# A nanobody against the Fe/S biogenesis protein NfuA

The starting design is a nanobody (VHH) that lies across a mostly helical face of NfuA, an Fe/S biogenesis protein from Planctomycetota. All structures here are models, and every effect on binding is predicted from them rather than measured.

Target sequence, possibly a single domain: MPTPAIDPALAHLEPHVRRVIDEFRPYILADGGDIEFLGIDARRMVRVRLKGACVGCPASFNTLQMGLERLMLAQVPSVRGVENSP

Starting nanobody: QVQLVETGGGLVQAGGSLRLSCAASGNISSAKFIGWYRQAPGKQRELVAAILFYGVLIYADSVQGRFTISRDNAKNAVYLQMNSLTPEDTAVYFCNAVTPRSNSSRNVDLYWGQGTQVTVSS

Numbering runs sequentially along each chain, not by an antibody scheme. The binder's CDR2 covers a largely hydrophobic patch formed by target F24, Y27, G67 and L71. Its CDR1 rests on target Y27 and A30, while framework Y37 hydrogen-bonds to target D31. CDR3 reaches a charged area around target D22, R25 and D34.

Each trial makes substitutions in the incumbent, the best design so far, and is compared with it.

## Trial 1: L52Y and R106K

Binder L52 in CDR2 packs against target F24, Y27, G67 and L71, and R106 in CDR3 forms a salt bridge with target D34. With tyrosine and lysine in their places, predicted binding is greatly reduced. No reliable pose emerges. Tyrosine may crowd the patch, or lysine may replace arginine poorly despite its matching charge.

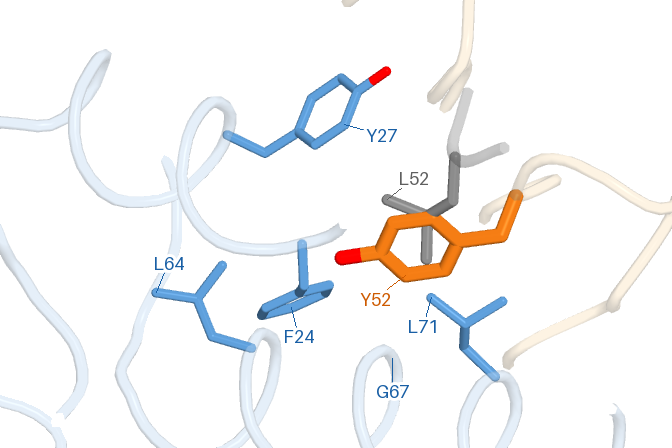
L52Y beside target F24, Y27, L64, G67 and L71, with the old side chain gray, the new one orange and target residues blue. Dashes in these pictures mark polar contacts in a single prediction; the description keeps to bonds found in a majority of the models.

## Trial 2: P100V

Binder P100 in CDR3 has no consistent contact with the target. Valine leaves predicted binding essentially unchanged, and the incumbent stays. The new side chain only grazes target P26, probably too lightly to matter.

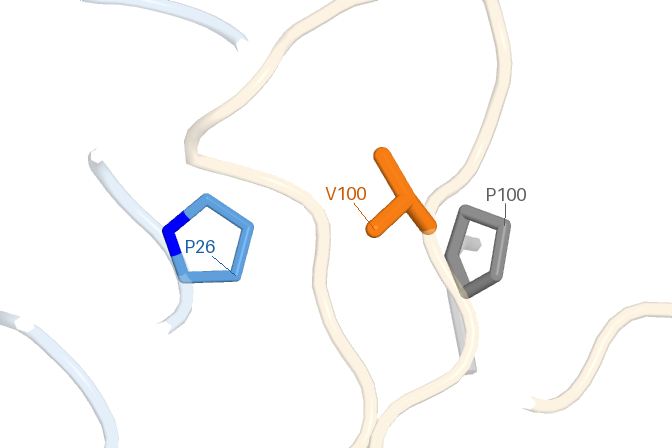
P100V near target P26.

## Trial 3: S105R

Binder S105 in CDR3 hydrogen-bonds to target D22 and R25. The arginine variant is a much poorer predicted binder. It cannot be placed with confidence. A long, positive side chain plausibly fits badly where a small hydroxyl sat beside the target's own arginine.

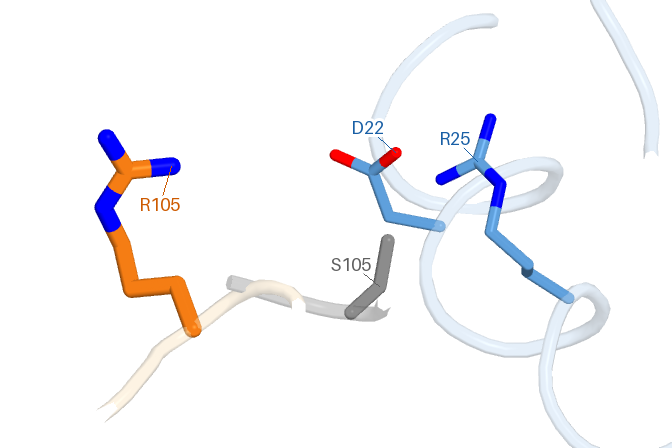
S105R, overlaid on the earlier pose, with target D22 and R25.

## Trial 4: I34T and V108A

Binder I34 in CDR1 rests on target Y27 and A30, while V108 in CDR3 brushes target L29. Together, these substitutions reduce predicted binding. T34 keeps Y27 but loses A30, A108 makes no lasting contact, and the salt bridge from binder R106 disappears. Both side chains shrink, so reduced hydrophobic cover is a likely cost.

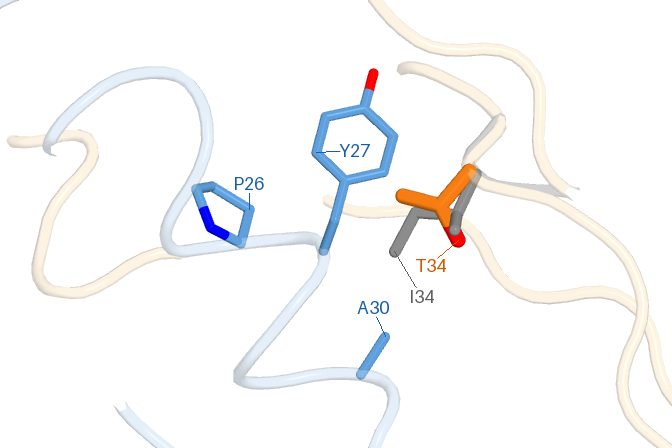
I34T with target P26, Y27 and A30.

## Trial 5: I58H

Binder I58 in CDR2 lies against target T63. Predicted binding is sharply reduced with histidine. The model finds no dependable pose, suggesting that a polar ring is a poor replacement for a branched aliphatic group against this helix.

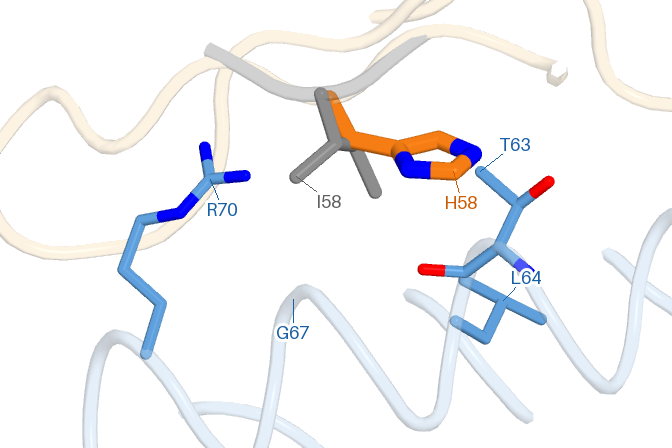
I58H, overlaid on the earlier pose, with target T63, L64, G67 and R70.

## Trial 6: Y54L and D109N

Binder Y54 in CDR2 touches target Q75, and D109 in CDR3 has no regular partner. The double variant is a better predicted binder and becomes the incumbent. L54 keeps Q75 and adds target L71, while N109 stays clear of the target. Leucine-to-leucine packing is a plausible gain, although removing a negative charge could also contribute.

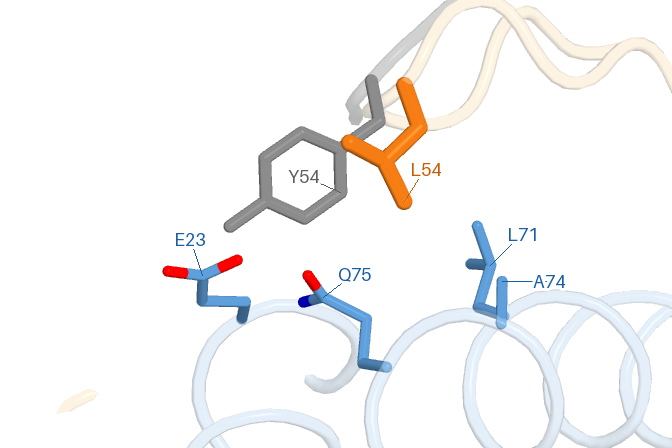
Y54L with target E23, L71, A74 and Q75.

## Trial 7: F53P

Binder F53 in CDR2 packs against target E23, F24, Y27 and L71, and its backbone hydrogen-bonds to Y27. Proline improves predicted binding and is carried forward. P53 touches only Y27 and L71. Binder L52 and V56 also lose L71, and framework L47 loses its backbone hydrogen bond to target S60. The contacts do not explain the gain; proline may hold the loop in a favorable shape.

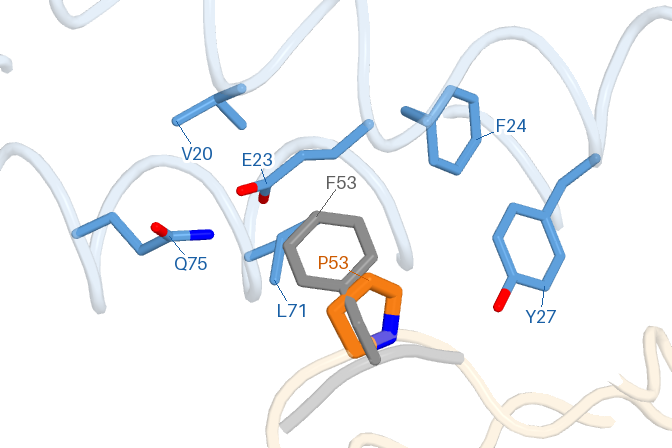
F53P with target V20, E23, F24, Y27, L71 and Q75.

## Trial 8: I51V and P53L

In CDR2, binder I51 makes a backbone hydrogen bond to target Y27, and P53 sits on Y27 and L71. With valine and leucine, predicted binding is reduced. V51 keeps the bond, but L53 moves to target E23. Binder L52 and V56 regain L71, which apparently does not offset losing proline, trimming position 51, or both.

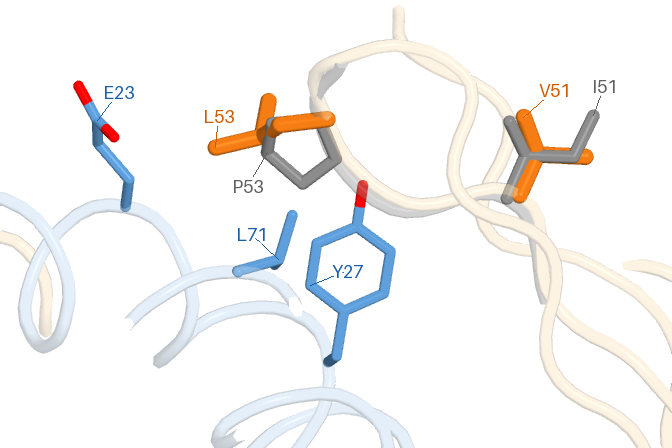
P53L and I51V with target E23, Y27 and L71.

## Trial 9: S105L and R106F

Binder S105 hydrogen-bonds to target D22 and R25, while R106 pairs with target D34 and bonds to the I35 backbone. Making both hydrophobic gives a far poorer predicted binder. The pose shifts, with L105 against target E23 and F106 against D22, R25 and P26. Binder I34 loses target Y27 and A30. Nonpolar packing seems unable to replace the loop's polar anchors.

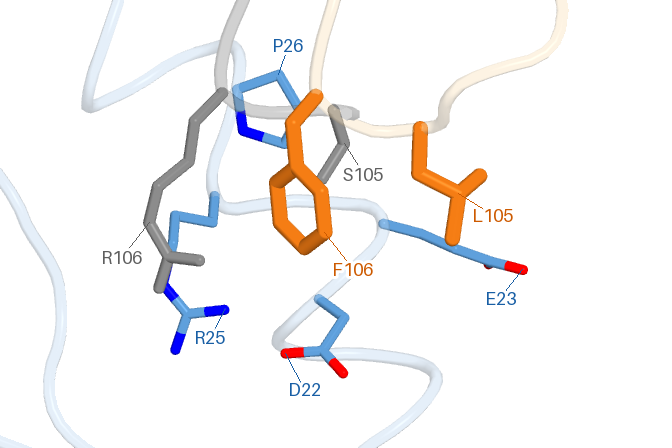
R106F and S105L with target D22, E23, R25 and P26, the old binder overlaid on the new pose.

## Trial 10: S105H

Histidine alone replaces binder S105, the hydrogen-bond partner of target D22 and R25. Predicted binding is greatly reduced. H105 still touches D22 but makes neither hydrogen bond. Polarity is apparently not enough, and serine's short reach probably matters too.

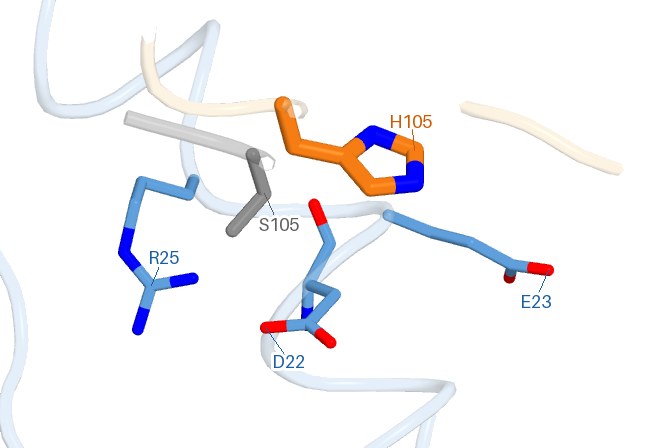
S105H with target D22, E23 and R25.

## Trial 11: Y59R and L110V

Binder Y59 in CDR2 skims target T63, and L110 in CDR3 packs against target A30. This pair yields a poorer predicted binder. Both new residues keep those contacts, and binder V108 gains packing on target L29, so the contacts offer no clear explanation.

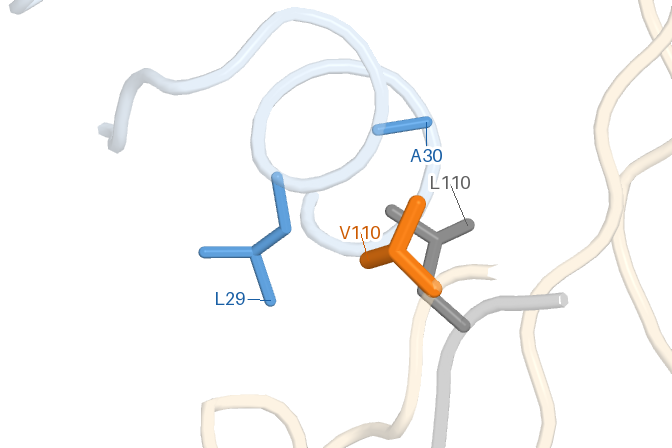
L110V with target L29 and A30.

## Trial 12: I34L and S105Y

Binder I34 now covers target P26, Y27 and A30, and S105 bonds to target D22 and R25. Predicted binding is heavily reduced with leucine and tyrosine. L34 loses its hold, and binder K32 and F33 meet Y27 instead. Y105 bonds to D22 but not R25, and binder Y37 and I51 lose hydrogen bonds. Either change of shape could have unseated the interface.

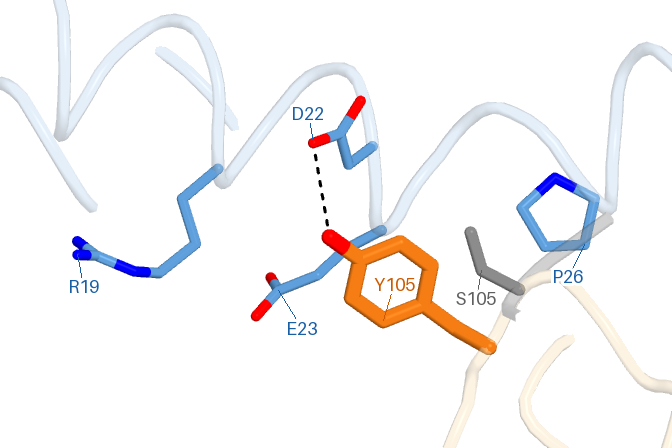
S105Y with target R19, D22, E23 and P26, the old binder overlaid on the new pose.

## Trial 13: V56I and N107D

Binder V56 in CDR2 leans on target R70, while N107 in CDR3 has no stable contact. Predicted binding is improved, and both substitutions enter the incumbent. I56 reaches target L71 as well as R70, and binder L47 recovers its backbone bond to target S60. The extra carbon probably fills space along the helix. D107 makes no stable contact, though its charge may still play a part.

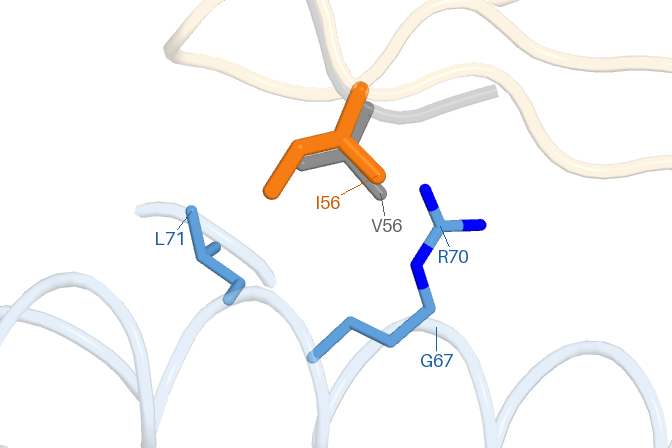
V56I with target G67, R70 and L71.

## Trial 14: L52I and P100V

Binder L52 packs against target F24, Y27 and G67, and P100 has no lasting contact. The variant is a poorer predicted binder. I52 keeps the same partners and V100 gains none, while binder I34 loses target P26. Since P100V alone was neutral in an earlier design, isoleucine's different branching is the likelier cause.

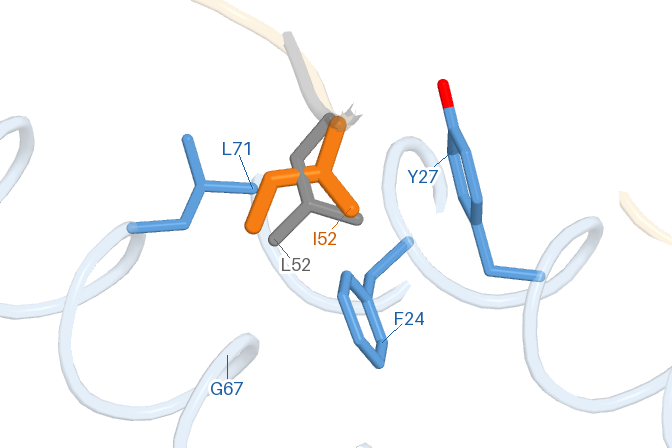
L52I with target F24, Y27, G67 and L71.

## Trial 15: R106S and L110V

Binder R106 holds target D34 and the I35 backbone, and L110 rests on target A30. Shortening both reduces predicted binding. S106 merely brushes target P26, and V110 keeps A30. Binder I34 loses its packing as K32 and F33 meet target Y27. The missing salt bridge is a likely cost, but the valine may share responsibility.

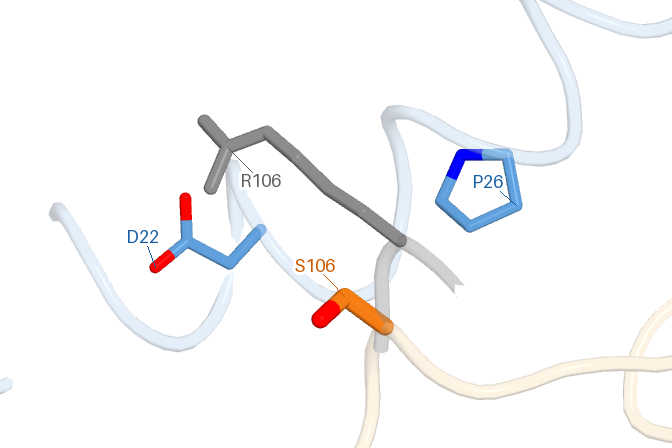
R106S with target D22 and P26, the old binder overlaid on the new pose.

## Trial 16: R101L and L110V

Binder R101 in CDR3 has no steady partner, whereas L110 touches target A30. Here predicted binding is greatly reduced. L101 stays off the target, V110 keeps A30, and CDR1 rearranges as in the previous trial. The shared L110V may drive that movement, although it caused no such change in trial 11. R101 could matter indirectly, through loop shape or charge.

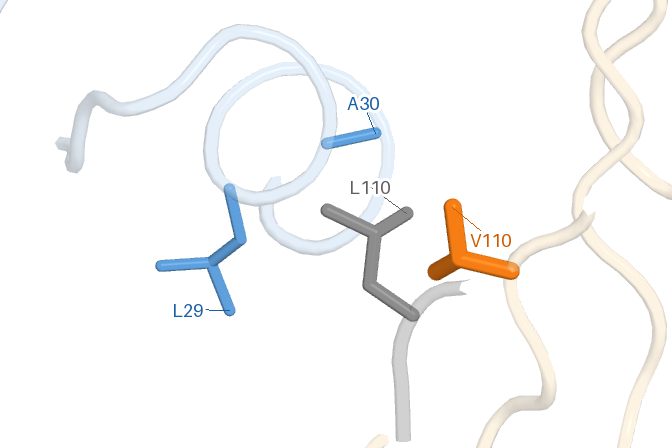
L110V beside target L29 and A30.

## Trial 17: S105N and R106T

Binder S105 and R106 link CDR3 to target D22, R25, D34 and I35. Asparagine and threonine make a much poorer predicted binder. Neither keeps a consistent contact, and binder Y37 loses a hydrogen bond to target D31. These polar replacements seem to lack the geometry and charge that secure the loop.

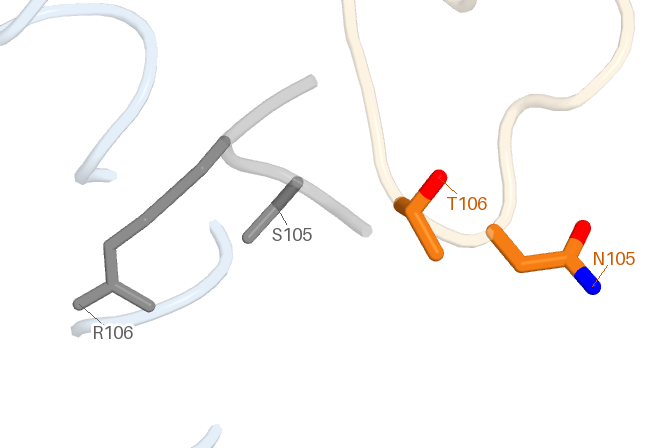
R106T and S105N, with the old binder overlaid on the new pose and no target residue near enough to draw.

## Trial 18: F33V and P53D

Binder F33 in CDR1 lightly touches target Y27, and P53 packs against Y27 and L71. Predicted binding is reduced by the pair. V33 has no regular contact, while D53 gives up proline's packing and lies near target E23. Repulsion between the carboxylates probably contributes.

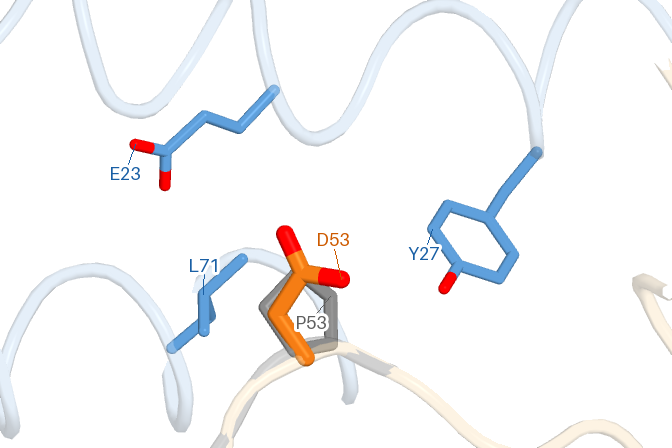
P53D with target E23, Y27 and L71.

## Trial 19: I51W and P53S

The backbone of binder I51 bonds to target Y27, and P53 rests on Y27 and L71. Tryptophan and serine give a poorer predicted binder. W51 retains the bond and S53 hydrogen-bonds to target E23 and Q75, but binder Y37 loses target D31 entirely. The new bonds apparently cannot make up for that loss and the missing proline packing.

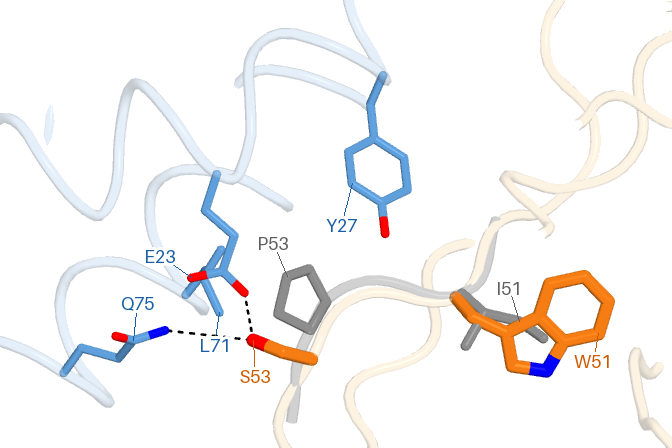
P53S and I51W with target E23, Y27, L71 and Q75.

## The resulting design

The best design is the incumbent from trial 13, carrying F53P, Y54L, V56I, N107D and D109N. It is a far better predicted binder than the start, with a confidently modelled interface.

Final nanobody: QVQLVETGGGLVQAGGSLRLSCAASGNISSAKFIGWYRQAPGKQRELVAAILPLGILIYADSVQGRFTISRDNAKNAVYLQMNSLTPEDTAVYFCNAVTPRSNSSRDVNLYWGQGTQVTVSS

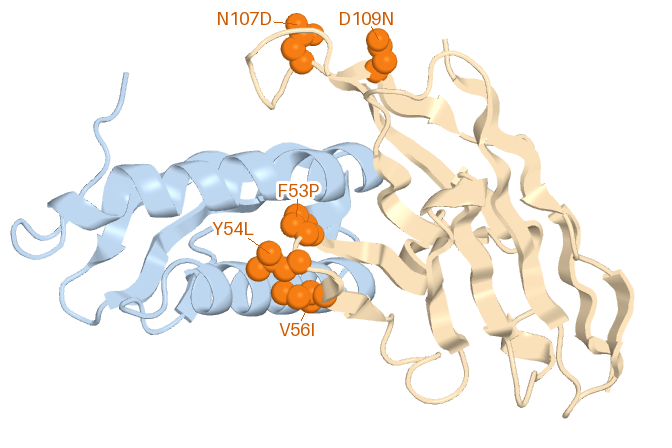
The final complex, with the target pale blue, the binder pale orange and side chains that differ from the start as orange spheres.

## What this target wants from a binder

The predictions favor compact hydrophobic side chains in CDR2, covering target F24, Y27 and L71 and extending to T63. Binder L52, P53, L54, I56 and I58 provide this surface. Of the adopted substitutions, only F53P was tested alone. Variants with tyrosine or isoleucine at 52, leucine, aspartate or serine at 53, or histidine at 58 all fare worse in the models, though mostly alongside a second substitution.

At the charged area, the predictions favor a small hydroxyl at binder 105 for target D22 and R25, and arginine at 106 for target D34. Larger residues at 105 are the clearest thing to avoid, and no variant lacking R106 matches its incumbent.

Between these regions, the models favor keeping binder I34 and L110 over target A30, and Y37 bonded to target D31, though none was tested in isolation. Extra contacts alone are a poor guide: new packing or hydrogen bonds often accompany reduced predicted binding when these anchors are disturbed.